# Minibinder design against SinR

A phenylalanine near the N-terminus of SinR, a helix-turn-helix transcriptional regulator from Clostridia, marked a largely helical site lined with nonpolar side chains and lysines. A 90-residue, three-helix binder was modelled against it. No experiments stand behind these structures or outcomes; all are predictions.

Target sequence: MVGEALRLLRIFNGYKSAELAEKLGISQSYVSEIENNKKQPTMDILDKYASVFEMKKSTLLLFAEALENDVEAQNDKKQKVALAGMKLLKILERVGKFEDE

Starting binder: GAAEAAALEEELIATLEEGRRTFNRAPYLYFVLEEEQEGDEEEEEEMEEALERLLALVERAMELLVQLRRASPDPDKRRLYEETIEAVNN

The two are predicted to dock like this:
């Protein structure tokens, strides 16, 4: 599912969930469900995500695929970038959430 | 103490902000350039540097979290930092 990639890109582009929801024309709860893989975005919504993140939809899907491929012991640079991004995300979402409150 | 924790928190925020900026460049370099263009030597060197910087920033952020777990006088923050360390390692 593409949810982790969309969440990572949102946070690293500096969008709060409400801000992104407004740009996409959907509810904040729908953004949350998409990011947690509880719902799949339609192709139209994926096009909007890609537009907001200023990248091609195909590139977005390739990034999502790289995040899902937990290639064992592989030292592929794409996987290293994805893993490092996930580590930063885990830190940002916890530390940023505490300070945002 | 509280002064030490505040300084470490400030450095953590700065480290994370630089990590965010560095990461926003890295997906472009690795996923867009590799898929749409053959990389030249300058682009490949830029990709390698971005990855190395990103990894160093992650490592520094983890070091700061460990120090904050020890230095923070706020038990809720100490628990937050400990949980964050565990989340990254799992």
């Amino acid at each position: 599912m593409v949810g982790e990639a969309l969440r990572l890109l949102r946070i690293f582009n500096g969008y709060k969930s409400a801000e992104l929801a407004e740009k996409l024309g959907i509810s904040q709860s729908y953004v949350s469900e998409i990011e947690n893989n509880k719902k799949q975005p339609t192709m139209d919504i994926l096009d909007k995500y890609a537009s907001v993140f200023e990248m091609k939809k195909s590139t977005l899907l390739l990034f999502a695929e790289a995040l899902e491929n937990d290639v064992e012991a592989q030292n592929d640079k794409k996987q290293k970038v994805a893993l490092a991004g996930m580590k930063l995300l885990k830190i940002l979402e916890r530390v940023g959430k505490f300070e945002d409150e | 103490g509280a002064a030490e924790a505040a300084a470490l928190e400030e450095e953590l925020i700065a480290t994370l902000e630089e990590g965010r900026r560095t990461f926003n460049r890295a997906p472009y370099l690795y996923f867009v350039l590799e898929e749409e263009q053959e990389g030249d030597e300058e682009e490949e060197e830029e990709m390698e540097e971005a990855l190395e910087r990103l990894l160093a920033l992650v490592e520094r952020a983890m070091e700061l979290l460990v120090q904050l777990r020890r230095a923070s006088p706020d038990p809720d923050k100490r628990r937050l930092y400990e949980e964050t360390i565990e989340a990254v390692n799992n």

All mutations were in the binder. Each design was made from, and compared with, the parent, meaning the best design up to that point.

Design 1. Gly19Ala (helix 1) and Leu55Gly (helix 2) replaced residues that grazed target Leu88 and Ala84, respectively. Affinity probably stayed level with the parent's. Ala19 packed against target Leu88, while Gly55 made no lasting contact and binder Val58 lost some packing. Small gains and losses may have cancelled.

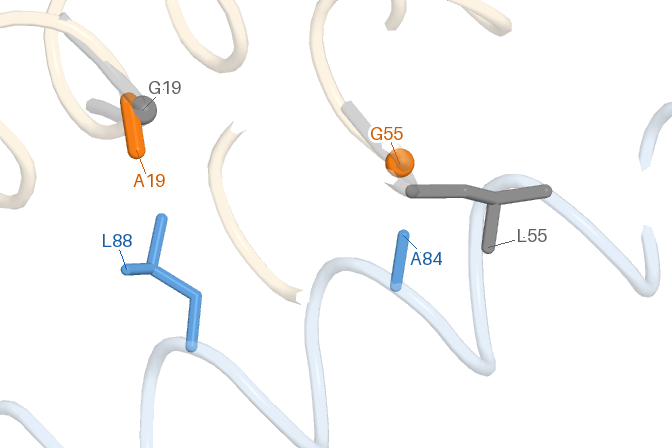
Gly19Ala and Leu55Gly near target Ala84 and Leu88, with old side chains gray, new ones orange and target residues blue. Here and below, any dashes link polar atoms that lie close in one sampled model; the discussion ignores those that don't recur across predictions.

Design 2. In helix 1, Pro27Phe replaced a proline with no steady target contact, and Glu34Asp shortened an acid that packed and paired with target Lys78. The substitutions greatly enhanced predicted affinity, and both were carried forward. Phe27 nestled against target Leu9, Met55 and Phe63, while Asp34 kept the salt bridge. Filling an unused hydrophobic patch was the likeliest cause, though neither mutation was tested alone.

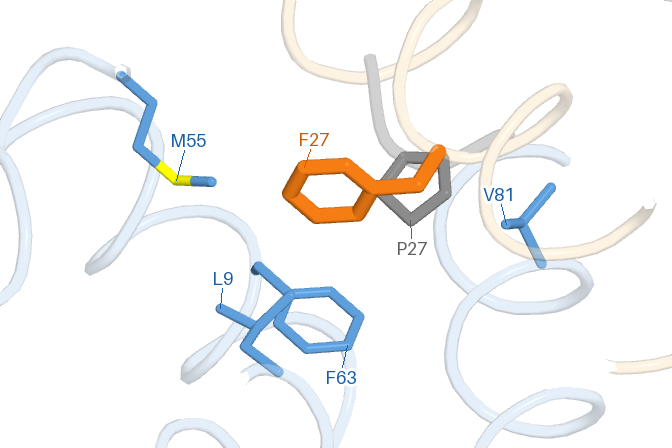
Pro27Phe with target Leu9, Met55, Phe63 and Val81.

Design 3. Phe31Ala removed a helix 1 ring lying against target Leu62, Phe63, Ala66, Lys78 and Val81; Leu65Gly removed a helix 2 contact with target Ile91. Engagement likely faded sharply. Ala31 only brushed target Thr59, and Gly65 lost touch. Both mutations gave up nonpolar packing, and glycine may also have destabilized its helix.

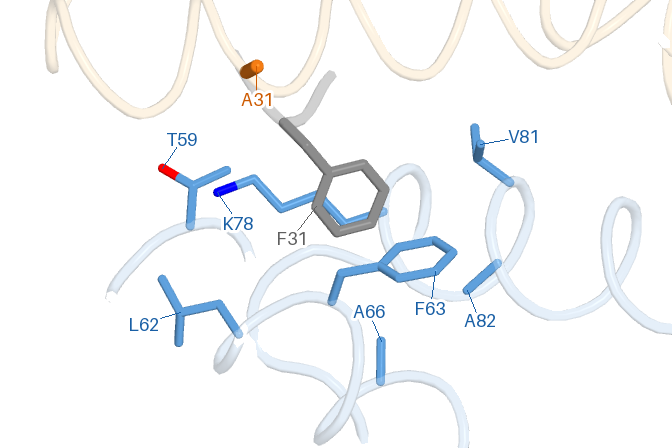
Phe31Ala with target Leu62, Phe63, Ala66, Lys78 and Val81.

Design 4. Ile13Phe changed a helix 1 residue touching target Phe98 and Glu99, and Val88Thr a helix 3 residue touching target Lys87 and Ile91. Per the model, recognition probably remained intact. Phe13 shifted to target Val95 and Gly96, while Thr88, shaped much like valine, kept the same partners. Both positions seemed tolerant.

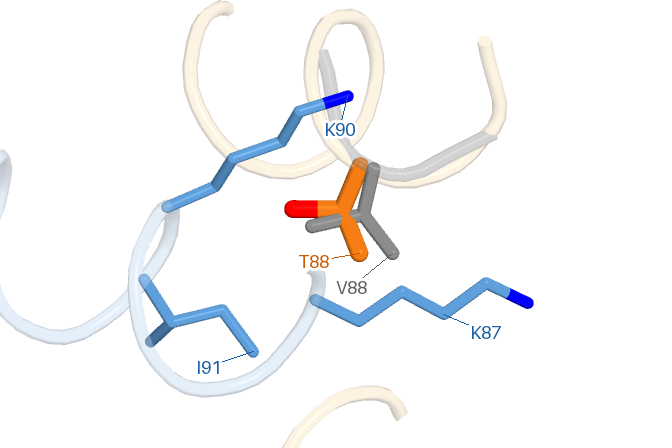
Val88Thr with target Lys87, Lys90 and Ile91.

Design 5. Arg20Trp replaced a helix 1 residue that packed on target Phe12 and hydrogen-bonded to its backbone. Leu51Trp enlarged a helix 2 residue touching target Lys77, Lys80 and Val81. The modelled complex suggested much looser binding. Trp20 reached target Leu8, Phe12, Leu89 and Leu92, and Trp51 kept leucine's partners, but binder positions 20 and 24 both lost their hydrogen bonds to target Phe12. Either bulky ring may have disturbed the fit.

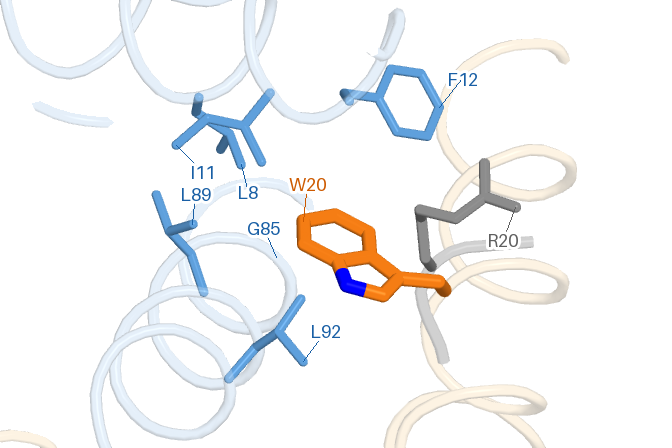
Arg20Trp with target Leu8, Phe12, Leu89 and Leu92.

Design 6. Asn24Leu removed a helix 1 hydrogen bond to the backbone of target Phe12, and Val88Ile enlarged the residue beside target Lys87 and Ile91. The predicted hold was neither firmer nor looser than the parent's. Leu24 packed against target Phe12, Ile88 additionally reached target Lys90, and binder Glu35 paired with target Lys78. The hydrogen bond appeared replaceable.

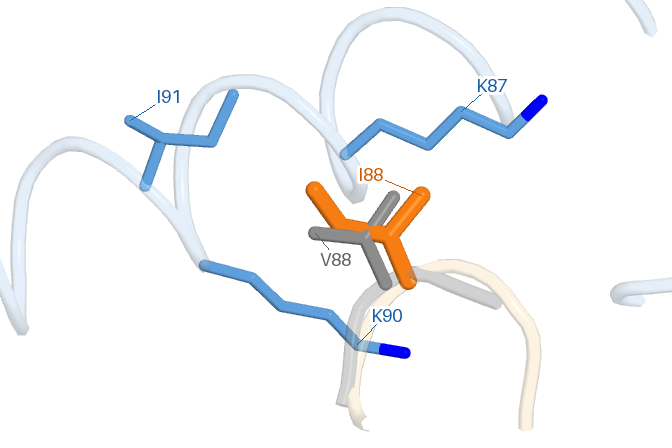
Val88Ile with target Lys87, Lys90 and Ile91.

Design 7. Arg20Lys altered the residue that packed and hydrogen-bonded at target Phe12, and Gln37Glu a loop residue with no stable target contact. Affinity probably matched the parent's. Lys20 lost the hydrogen bond but lay against target Phe12 and Leu92, while Glu37 stayed clear. A long, flexible cation seemed sufficient at position 20.

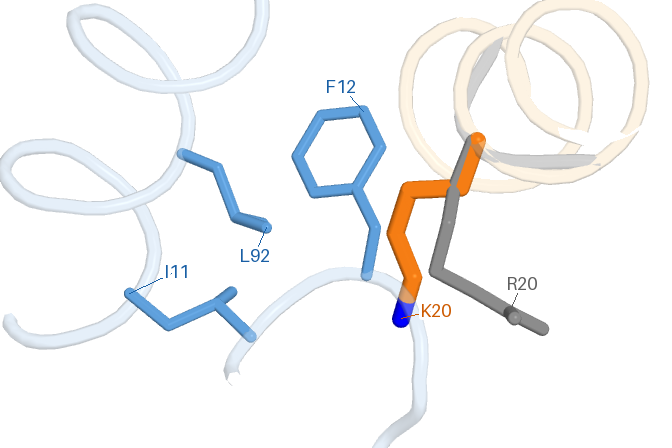
Arg20Lys with target Ile11, Phe12 and Leu92.

Design 8. Phe27Asn replaced the ring against target Leu9, Met55 and Phe63. Tyr30Met replaced a helix 1 ring on target Lys77, Lys78 and Val81, at a position that also formed a backbone hydrogen bond with that Lys78. Together they greatly reduced predicted affinity. Asn27 hardly reached its patch, Met30 packed on target Phe63, Lys78 and Val81 without the hydrogen bond, and binder Phe31 lost much of its packing. The neighbouring aromatics probably supported one another.

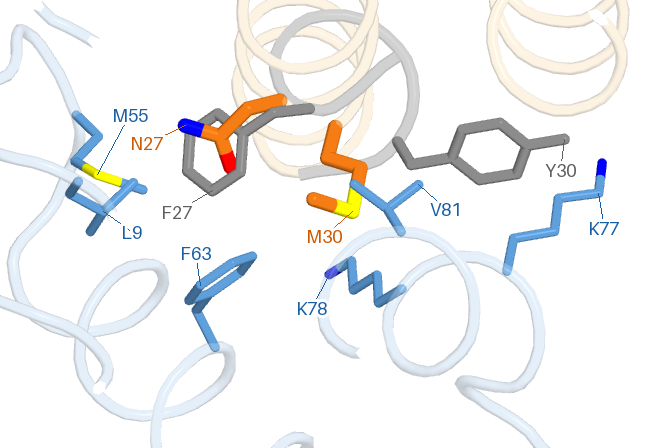
Phe27Asn and Tyr30Met with target Leu9, Met55, Phe63, Lys77, Lys78 and Val81.

Design 9. Tyr30Trp enlarged the ring on target Lys77, Lys78 and Val81, while Val88Ala trimmed the residue touching target Lys87 and Ile91. Engagement likely intensified, and this became the parent. Trp30 kept tyrosine's contacts, Ala88 retained only target Ile91, and binder Glu35 gained a salt bridge to target Lys78. The broader ring may have covered the lysines' hydrocarbon stems better, although its effect was not isolated.

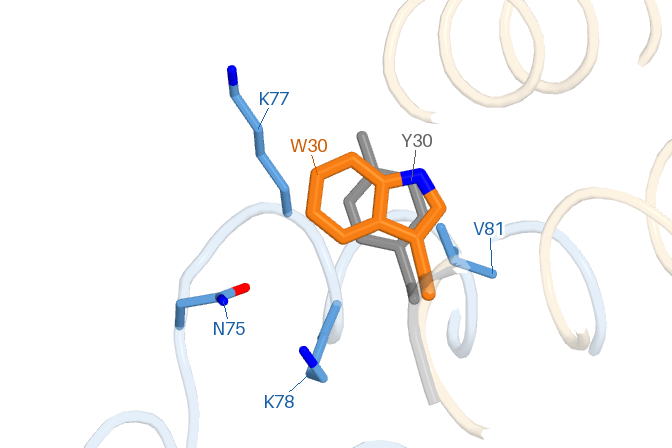
Tyr30Trp with target Lys77, Lys78 and Val81.

Design 10. Glu36Met replaced a helix 1 acid hydrogen-bonded to target Thr59 and the backbone of target Lys56. Leu54Arg replaced a helix 2 residue resting on target Val81 and Ala84. Per the model, recognition was probably badly impaired. Met36 disengaged, Arg54 only skimmed the surface, and binder Phe23 lost target Val81 and Gly85. Lost hydrogen bonds and a charge on a nonpolar face could both have contributed.

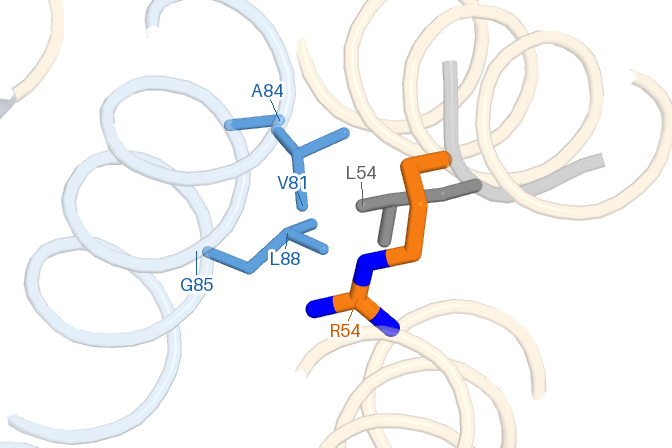
Leu54Arg with target Val81, Ala84, Gly85 and Leu88.

Design 11. Glu36Gln neutralized the acid bonded to target Lys56 and Thr59, and Asn90Asp changed a terminal residue that grazed target Lys90. The modelled complex suggested looser binding. Gln36 made no lasting contact, binder Glu35 lost its salt bridge, and Asp90 remained marginal. Since methionine had also disengaged, position 36 probably needed the carboxylate.

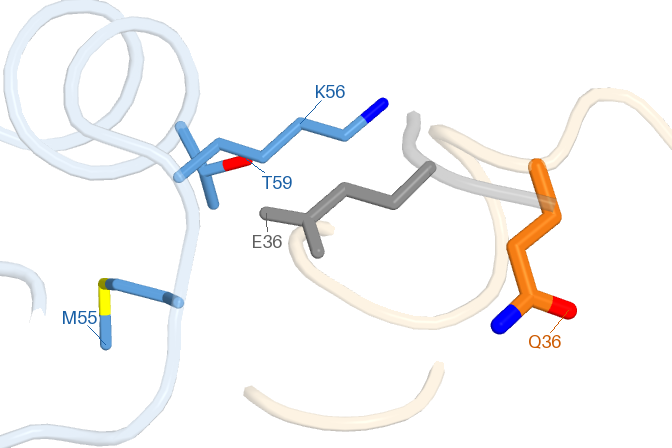
Glu36Gln with target Met55, Lys56 and Thr59.

Design 12. Phe23Leu replaced a helix 1 ring set among target Leu8, Phe12, Phe63, Val81 and Gly85. Leu80Ser shortened a helix 3 residue touching target Arg94 and Phe98. The predicted hold was far looser. Leu23 kept target Phe12 and Gly85 but traded the rest for Leu88 and Leu89; Ser80 retained only target Phe98. Leucine seemed unable to span the pocket.

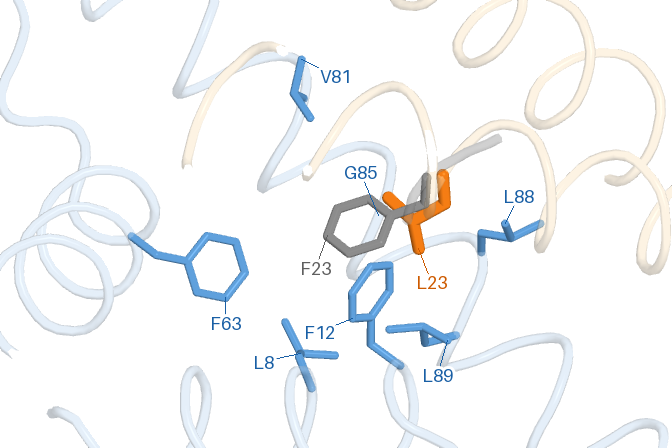
Phe23Leu with target Leu8, Phe12, Phe63, Val81, Gly85, Leu88 and Leu89.

Design 13. Ile13Tyr changed the residue beside target Glu99, and Phe23Met put a flexible chain in place of the ring between target Phe12 and Phe63. Affinity probably sank far below the parent's. Tyr13 touched target Val95 and Glu99, but Met23 kept only target Gly85. Position 13 had tolerated a ring before, so the underfilled pocket was the likelier cause.

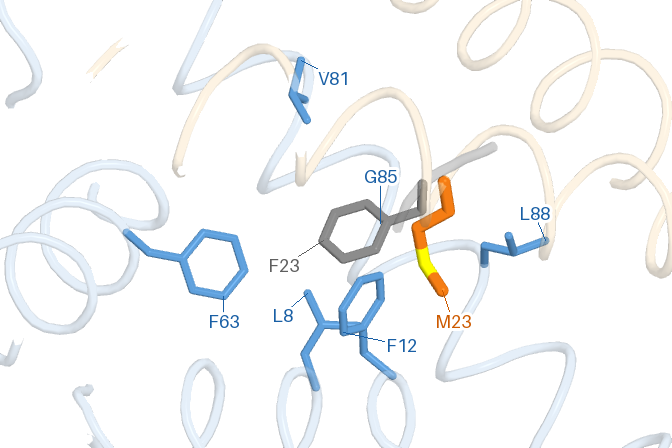
Phe23Met with target Leu8, Phe12, Phe63, Val81 and Gly85.

Design 14. Phe31Leu replaced the ring against target Leu62, Phe63, Ala66, Lys78 and Val81, and Leu55Tyr enlarged a residue grazing target Lys80 and Ala84. The pair sharply reduced predicted affinity. Tyr55 packed on both of those neighbours and hydrogen-bonded to the target backbone, but Leu31 moved to target Met55 and Thr59, and binder Trp30 lost its hydrogen bond. The added contacts apparently could not offset the vacated pocket.

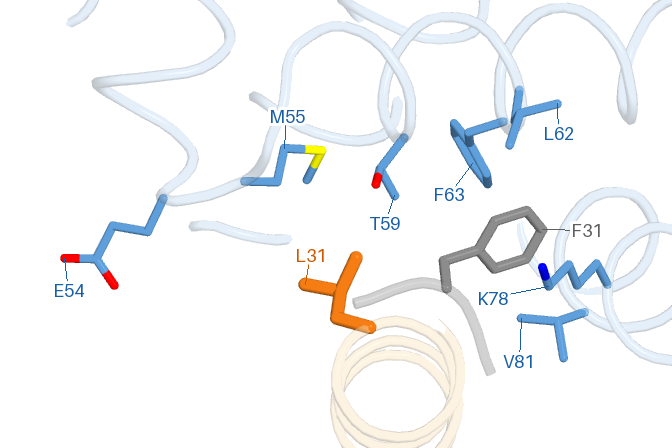
Phe31Leu with target Met55, Thr59, Leu62, Phe63, Lys78 and Val81.

Design 15. Phe23Val shrank the ring between target Phe12 and Phe63, and Leu80Ala the side chain on target Arg94 and Phe98. Engagement likely faded markedly. Val23 touched only target Leu88, and Ala80 only target Phe98. Binder Phe27 left target Leu9 and Met55 for Val81 and Gly85, perhaps slipping into the empty space.

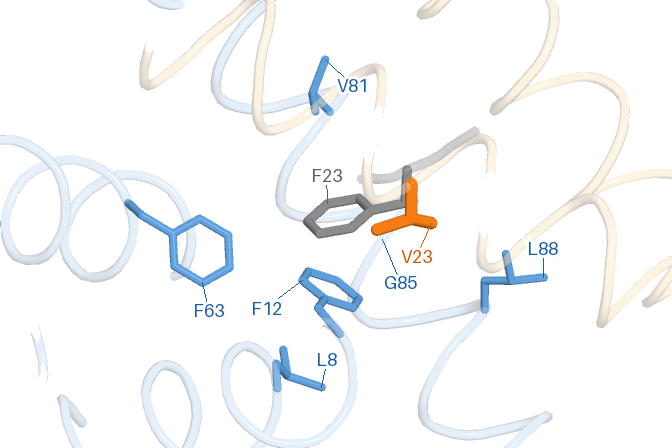
Phe23Val with target Phe12, Phe63, Val81, Gly85 and Leu88.

Design 16. In helix 1, Ala26Trp enlarged a small residue against target Val81, and Glu35Lys reversed the charge of one that packed on target Leu62 and paired with target Lys78. Per the model, recognition probably suffered severely. Trp26 occupied target Lys77, Lys78 and Val81, while binder Trp30 lost its hydrogen bond and its contact with that valine. Lys35 merely brushed target Lys56. Crowding and charge repulsion were both plausible causes.

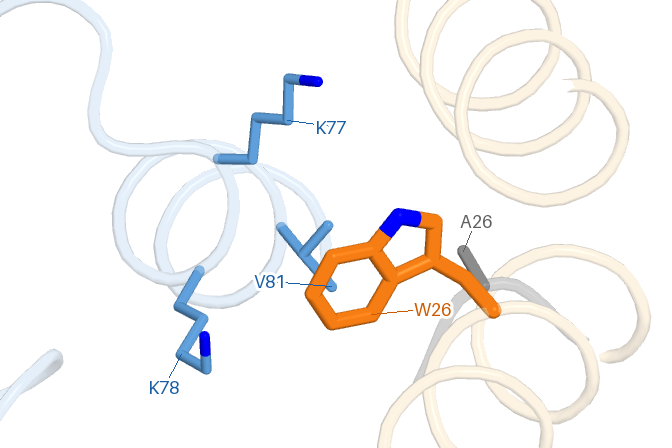
Ala26Trp with target Lys77, Lys78 and Val81.

The best overall was design 9, carrying Pro27Phe, Tyr30Trp, Glu34Asp and Val88Ala. It was predicted to bind far better than the start, with a confidently modelled interface.

Final binder: GAAEAAALEEELIATLEEGRRTFNRAFYLWFVLDEEQEGDEEEEEEMEEALERLLALVERAMELLVQLRRASPDPDKRRLYEETIEAANN

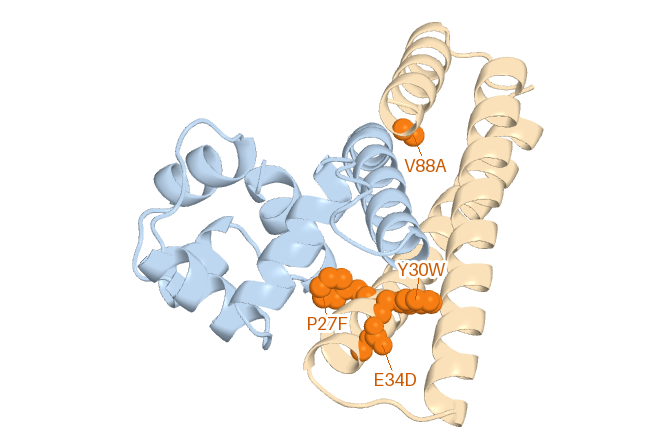
The final complex, with the target pale blue, the binder pale orange and side chains differing from the start as orange spheres.

With the caveat that mutations were always paired, the predictions favored an aromatic cluster on binder helix 1: Phe23, Phe27 and Phe31 around target Phe63, and Trp30 across target Lys77, Lys78 and Val81. They also favored acids at its edge, with binder Asp34 and Glu35 facing target Lys78, and Glu36 bonding to target Lys56 and Thr59. Binder leucines 51, 54, 65 and 80 supplied supporting packing, while positions 13, 24 and 88 tolerated some variety and position 20 accepted lysine. The changes to avoid, by these predictions, were smaller or non-aromatic residues in the cluster, loss of the acids at 35 and 36, a charge at 54, and tryptophan at 20, 26 or 51.